# Pairing a minibinder with the strand edge of an oxidoreductase subunit

An exposed β-strand offers backbone hydrogen bonds to almost any partner strand, so recognition depends on the side chains around it. This site, on indolepyruvate oxidoreductase subunit beta from an unclassified Candidatus Bathyarchaeota, posed that problem with charged and nonpolar groups side by side. All structures and outcomes here were computed, and none was tested experimentally.

Target sequence: MEKFSRRLIFIGVGGQGVVLVTRIISQSVVEEGYRVVIGETHGQAIRGGTTLTHMLYGEEEIYSPLIMKGTADAIIGFEPMETVRALPYLRRGGVVVYNRHPVHPVTVKIGEEEYPTPGELFSKINSIDGRVYGLDATKIAEELGSRRVANILLLGVMTGAFDLGIQLDTIRESIMRNVPPGTVEANLKAFNKGIEYAKREQPSRKHKNFL

Starting 73-residue binder: MIIFEVLSAEPISEEELEKLLEGFLEFAKEVLKDFGDDDDDDDYVVEFKVWDKDDDEPSTVKLTLRDDDDDDD

Predicted complex (target, then binder):
């Protein structure tokens, strides 16, 4: 049996809760007995306020977080334009989960770039060789009671859409441990809603192992 | 800012730590190619964080990398 590994890219702008999501996954990975190696770039390292995270984990010996272009198993995009910037990382047959709610980067706000139309962004993202799960996670999170749970909603979509190689209960326990105590119920509701969304987009027969 | 993190279910041996430091340098080298712009700050703050699942907090090493000063030891 081949050794298990995962190569994940997370991308967004500062303040979207990318770090919380990467912490939840990395903690879950370690709780299940694996090693995770993470490389993050923030702020001044990437002009325009982009947050880009490389995450590698699994049973293989891992000594670098560097994900080469065309090798990422999945991309979690918190912002549509930033998601397009990360597409070159994705392997053939990979998975993209992204938030359709735009957050204009500084370069757009100061007129150095134009923000692409929703149609242009949709077309680029959906042209990949793989599966795409796009939703307005921010709007759905607001309907659940707080836009602050949009990041956990996206994690839920990823968990349902892509085999992270970690058990669902481990992720739930990590959510409870890492979110503010008064927000646990709201975050778990958002997580479950995300899983539900992903299951509507693919047949459940692919998950019929020993259950 | 560049952050390299390792979280491990098992303790990290000295031999493994050396390989991780090599991997950290590889990652930083690739990322820093994009930061050779003259209008950016020449100081690059890099954090190396290591812990296992039994640690409450990581052990953190911070480095400042410069074109002129990082080799003045």
């Amino acid at each position: 049996m081949e050794k298990f590994s995962r190569r994940l890219i997370f991308i967004g702008v500062g303040g979207q809760g990318v770090v919380l999501v990467t912490r939840i996954i990395s903690q879950s990975v370690v709780e299940e007995g694996y090693r995770v190696v993470i490389g993050e770039t923030h702020g001044q390292a990437i002009r325009g306020g982009t947050t880009l995270t490389h995450m590698l984990y699994g049973e293989e010996e891992i000594y670098s977080p560097l994900i080469m272009k065309g090798t990422a198993d999945a991309i979690i995009g918190f912002e549509p334009m930033e998601t397009v910037r990360a597409l070159p990382y994705l392997r053939r047959g990979g998975v993209v989960v992204y938030n359709r709610h735009p957050v204009h980067p500084v370069t757009v706000k100061i007129g150095e770039e134009e923000y692409p139309t929703p149609g242009e962004l949709f077309s680029k993202i959906n042209s990949i060789d793989g599966r795409v799960y796009g939703l307005d996670a921010t709007k759905i999170a607001e309907e659940l009671g707080s836009r602050r749970v949009a990041n956990i909603l996206l994690l839920g979509v990823m968990t349902g859409a892509f085999d992270l190689g970690i058990q669902l209960d481990t992720i739930r326990e990590s959510i409870m441990r890492n979110v503010p105590p008064g927000t646990v119920e709201a975050n778990l509701k958002a997580f479950n809603k995300g899983i539900e969304y992903a299951k509507r987009e693919q047949p459940s027969r692919k998950h019929k192992n020993f259950l | 800012m560049i952050i390299f993190e390792v979280l491990s279910a098992e303790p990290i041996s000295e031999e493994e730590l050396e390989k991780l430091l090599e991997g950290f340098l590889e990652f930083a080298k690739e990322v820093l190619k994009d930061f050779g712009d003259d209008d950016d700050d020449d100081d690059y703050v890099v954090e190396f964080k290591v812990w296992d699942k039994d640690d409450d907090e990581p052990s953190t090493v911070k480095l400042t990398l410069r074109d002129d000063d990082d080799d003045d030891d």

The binder's first strand paired with the target between Val36 and His42, while its first helix lay across the target loop from Tyr63 to Leu66. Each candidate was built from the current lead, and all mutations refer to the binder.

## Glu5Thr+Leu7Lys

In this model, Glu5Thr+Leu7Lys appeared to improve binding. Thr5 kept the backbone bond to target Ile38 while removing a negative charge near target Glu40. Lys7, long and polar-tipped, preserved leucine's backbone bond and packing with target Val36 and added a hydrogen bond to target Ser26. Either change could have helped, and both entered the current lead.

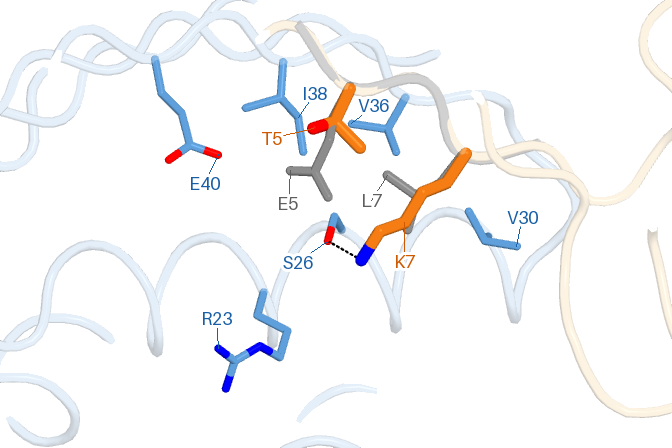
Glu5Thr and Leu7Lys near target Ser26, Val36, Ile38 and Glu40, with old side chains gray, new ones orange and target residues blue. In every panel, a dashed line is a polar contact in that particular model; only those that persist from model to model count as bonds in the text.

## Ala9Trp

Predicted binding by the Ala9Trp variant trailed that of the current lead. The loop alanine had rested against target Gly33, whereas tryptophan lay on target Val30. The pose shifted, and despite new contacts elsewhere, binder Phe4 and Val6 left target Val37. The bulky ring probably could not fit without disturbing the strand.

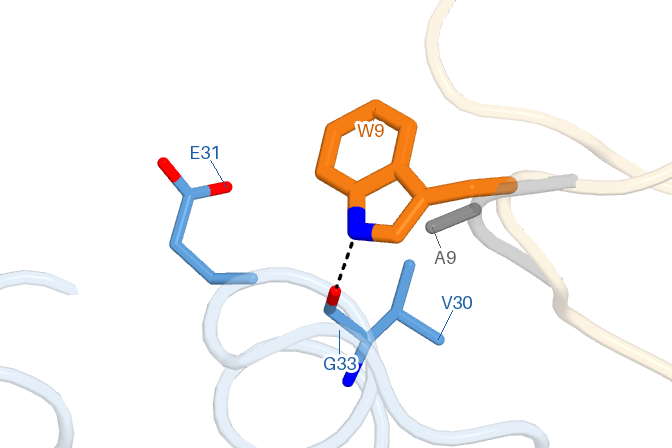
Ala9Trp beside target Val30, Glu31 and Gly33.

## Lys7Asn+Gly23Phe

Modelled binding after Lys7Asn+Gly23Phe was worse than that of the current lead. The shorter Asn7 still hydrogen-bonded to target Ser26 but no longer packed on target Val36. In the helix, Phe23 leaned on target Ser64, replacing glycine's backbone hydrogen bond to it. Either loss might have been responsible.

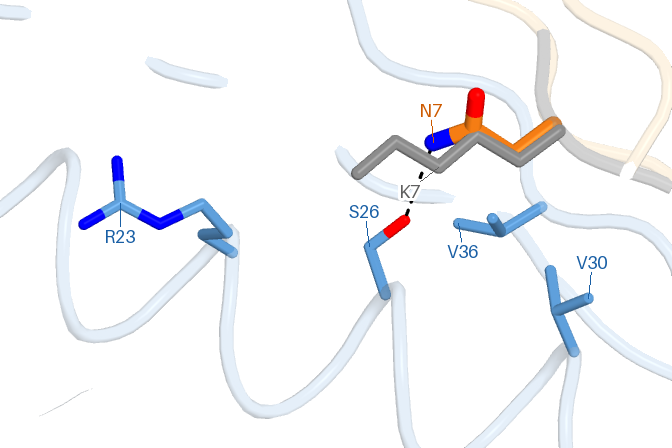
Lys7Asn with target Ser26, Val30 and Val36.

## Glu16Ala+Lys19Tyr

According to the structural model, Glu16Ala+Lys19Tyr decreased binding. Both helix positions still touched target Tyr63, and Ala16 also met target Glu61, but the salt bridge to target Arg35 disappeared and the pose shifted. Losing that charge pair was a plausible cause, though the tyrosine may have contributed.

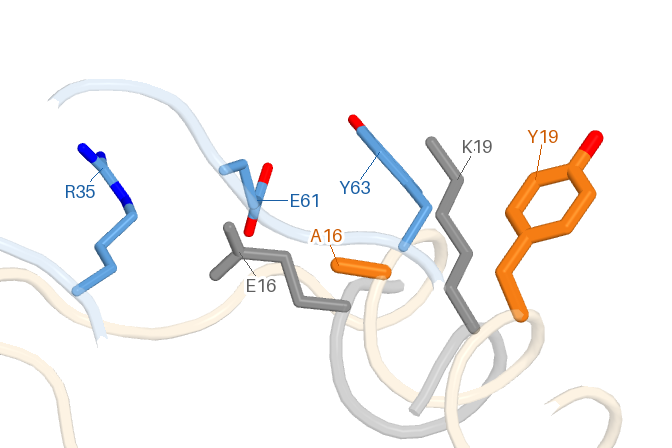
Glu16Ala and Lys19Tyr near target Arg35, Glu61 and Tyr63.

## Glu26Leu

The Glu26Leu variant was predicted to bind about as well as the current lead. Leucine packed against target Leu66, as glutamate had, so a more hydrophobic group at this helix position brought no evident benefit. Glu26 stayed.

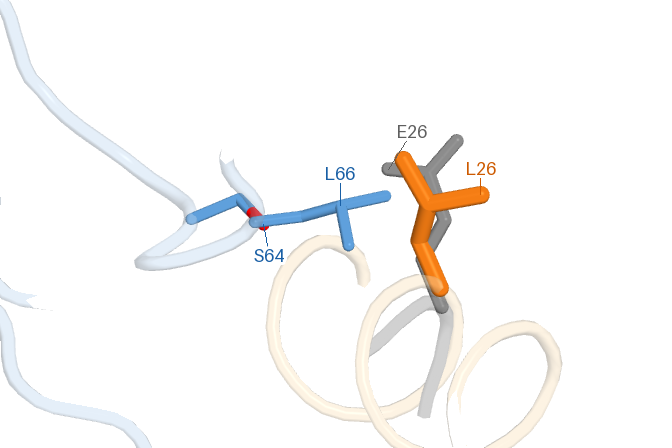
Glu26Leu beside target Ser64 and Leu66.

## Glu26Gln

In the model, Glu26Gln left binding essentially unchanged and was not adopted. Glutamine removed the charge but still lay on target Leu66. Together with the leucine result, this suggested that the contact needed only a stretch of aliphatic carbon.

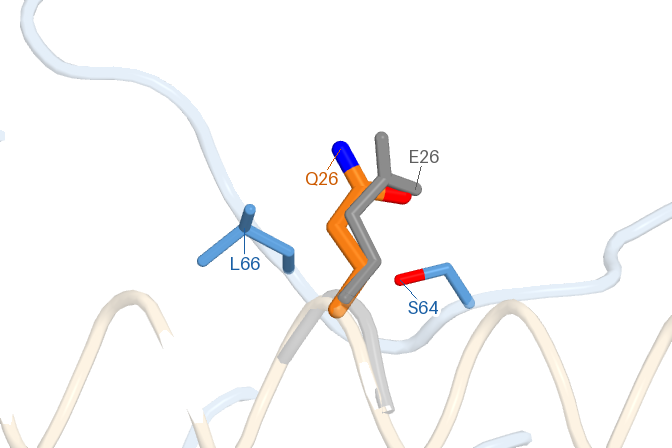
Glu26Gln beside target Ser64 and Leu66.

## Phe27Glu

Computed binding by the Phe27Glu variant fell short of the current lead's. From the helix, the phenyl ring had spanned target Gly39, Thr41, His54, Pro65 and Leu66. Glutamate retained the loop contacts and hydrogen-bonded to target Ser64, but lost those with the strands. A carboxylate, costly to strip of water, was presumably a poor substitute for a broad nonpolar ring.

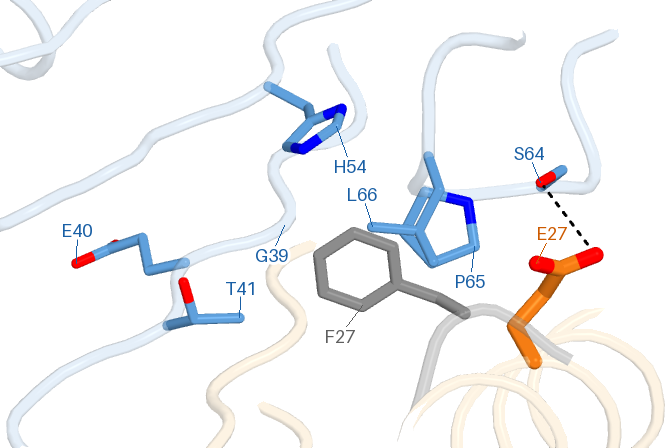
Phe27Glu amid target Gly39, Thr41, His54, Ser64, Pro65 and Leu66.

## Met1His+Val6Met

After Met1His+Val6Met, predicted binding was poorer than the current lead's. His1 kept the strand's backbone bond to target His42, and Met6 packed on target Arg35 and Val37 just as valine had. The contacts did not explain the decline.

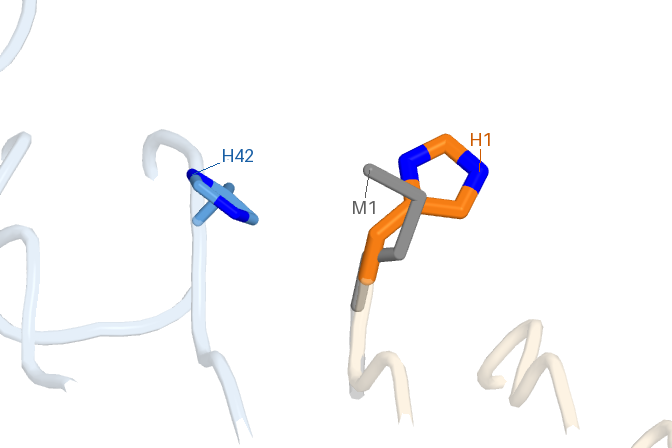
Met1His next to target His42.

## Phe4Ile+Phe48Pro

The structural model indicated that Phe4Ile+Phe48Pro reduced binding. The shorter, branched Ile4 held on to target Pro65 but lost target Val37. Position 48 made no lasting target contact in either form, although proline could have disrupted the binder's second strand. The two effects could not be separated.

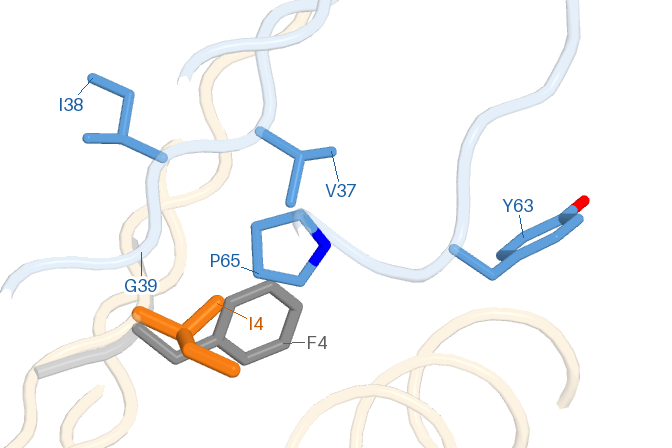
Phe4Ile near target Val37, Gly39 and Pro65.

## Ala9Ser+Phe24Asp

The Ala9Ser+Phe24Asp variant was predicted to be a far weaker binder than the current lead. Ala9 had touched target Gly33, and Phe24 had only grazed target Tyr63. The model could not place the variant reliably, so its contacts were unknown. One possibility was that aspartate destabilized the binder's helix or core.

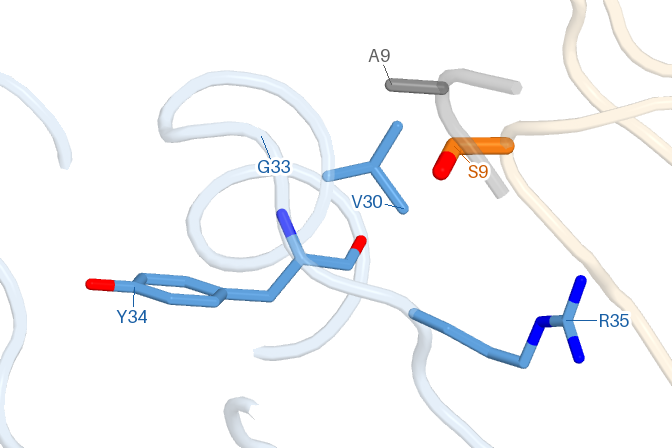
Ala9Ser near target Val30, Gly33, Tyr34 and Arg35, with the variant laid onto the earlier design's pose.

## Ser8Pro

In this model, Ser8Pro appeared to weaken binding. Serine, at the end of the paired strand, had brushed target Val30, Tyr34 and Arg35, while proline made no persistent contact. The pose shifted, and binder Val6 lost its packing on target Arg35. Proline's constrained backbone may have distorted the strand.

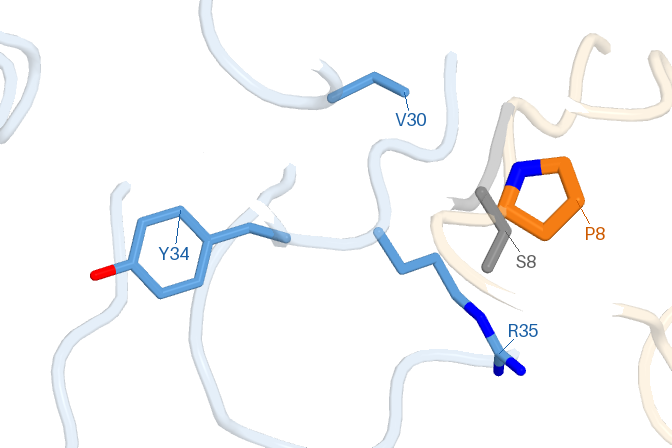
Ser8Pro near target Val30, Tyr34 and Arg35.

## Ile3Thr+Leu20Tyr

Predicted binding by the Ile3Thr+Leu20Tyr variant surpassed that of the current lead. Thr3 kept the backbone bond to target Glu40 and added another hydrogen bond to it. In the helix, Tyr20 retained leucine's packing on target Tyr63 and hydrogen-bonded to target Arg35, as binder Ser8 now did too. Both mutations offered a hydroxyl to a charged neighbor, and they were carried forward together, their separate contributions unknown.

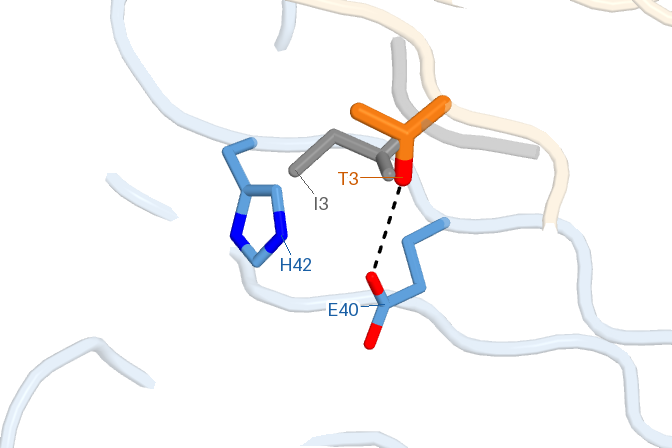
Ile3Thr beside target Glu40 and His42.

## Glu30Lys

Modelled binding after Glu30Lys was on par with the current lead's. Both residues packed from the helix onto target Leu66, presumably through their methylene groups, which would explain the indifference to charge reversal. Glu30 was retained.

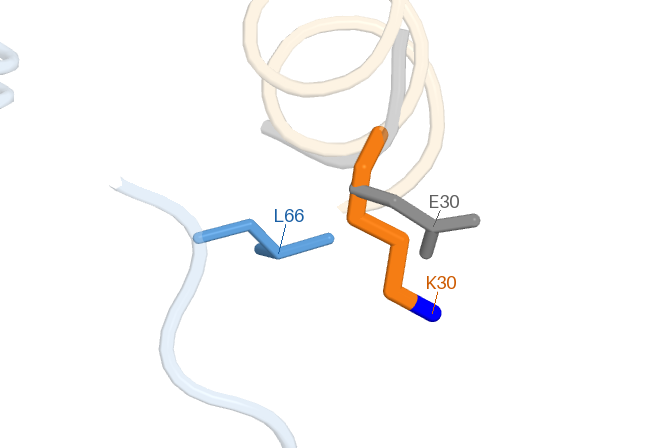
Glu30Lys next to target Leu66.

## Glu16Leu+Asp34Ser

According to the model, Glu16Leu+Asp34Ser lowered binding. Leu16 forfeited the salt bridge and only skimmed target Arg35 and Tyr63, and binder Ser8 also lost hold of the arginine. Ser34 gave up faint helix contacts with target Lys69 and Tyr89. As with Ala16, the missing carboxylate was the likely cause, though it was never removed alone.

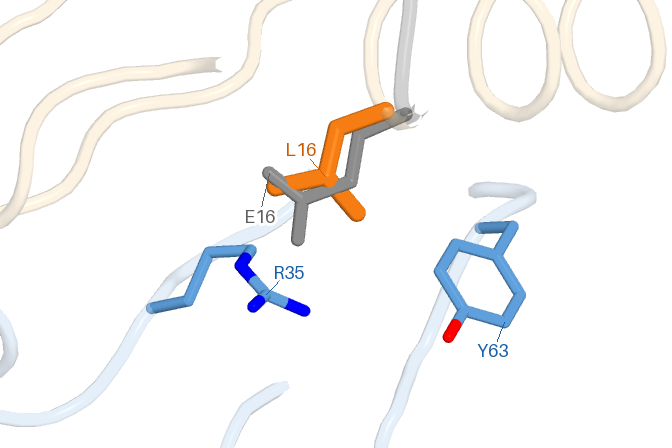
Glu16Leu near target Arg35 and Tyr63.

## Phe4Met

The Phe4Met variant was predicted to bind more strongly and became the current lead. Methionine packed on the same target residues as phenylalanine, Val37 and Pro65, so the contacts alone did not explain the gain. Its flexible chain may have fitted more comfortably while keeping the reach that isoleucine lacked.

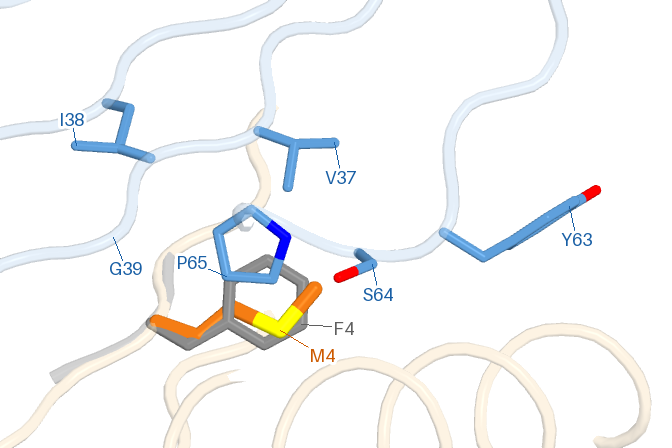
Phe4Met near target Val37, Tyr63 and Pro65.

## Ser8Lys+Ile12Lys

In this model, Ser8Lys+Ile12Lys appeared to leave the binder far worse at binding, and the pose was different. Lys8 lost serine's hydrogen bond and packing with target Arg35. In the following loop, Lys12 put a positive charge near that arginine, which isoleucine had scarcely touched. Repulsion and the lost bond may both have mattered.

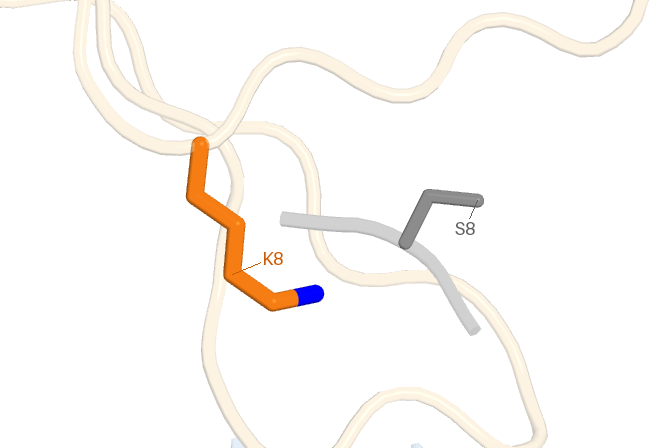
Ser8Lys, with the old binder laid onto the new pose and no target residue close enough to be drawn.

## What the target asked of a binder

The best design combined Ile3Thr+Phe4Met+Glu5Thr+Leu7Lys+Leu20Tyr. It had a confidently modelled interface and was predicted to bind far better than the starting binder.

Final sequence: MITMTVKSAEPISEEELEKYLEGFLEFAKEVLKDFGDDDDDDDYVVEFKVWDKDDDEPSTVKLTLRDDDDDDD

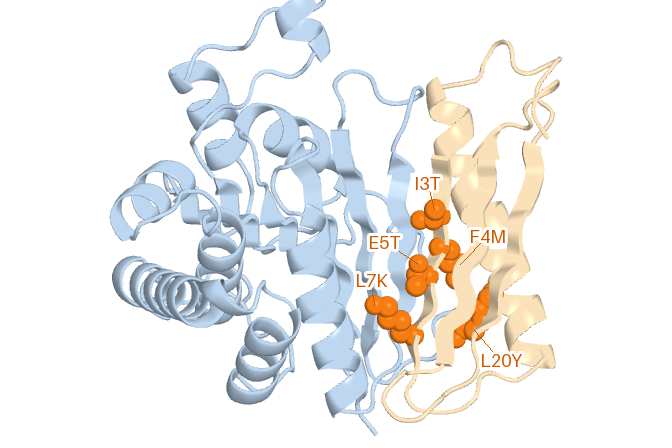
The final complex, with the target pale blue, the binder pale orange and side chains that differ from the start as orange spheres.

The predictions favored a binder strand whose positions 1, 3, 5 and 7 paired with the backbone of target His42, Glu40, Ile38 and Val36. Threonines at 3 and 5 suited the neighborhood of target Glu40, and Lys7 reached both target Val36 and Ser26. Around target Arg35, the favored designs supplied a carboxylate at binder position 16 and hydroxyls at 8 and 20. Much of this evidence came from paired mutations.

Nonpolar contact was best served by binder Met4 on target Val37 and Pro65, and by the Phe27 ring spanning the target's strands and loop. Binder positions 26 and 30, beside target Leu66, tolerated the substitutions tried.

The predictions argued against a carboxylate at binder position 27, proline at 8 and tryptophan at 9. Less directly, they disfavored positive charge near target Arg35, loss of Glu16, bulk at 23, and burdening the binder's fold with aspartate at 24 or proline at 48.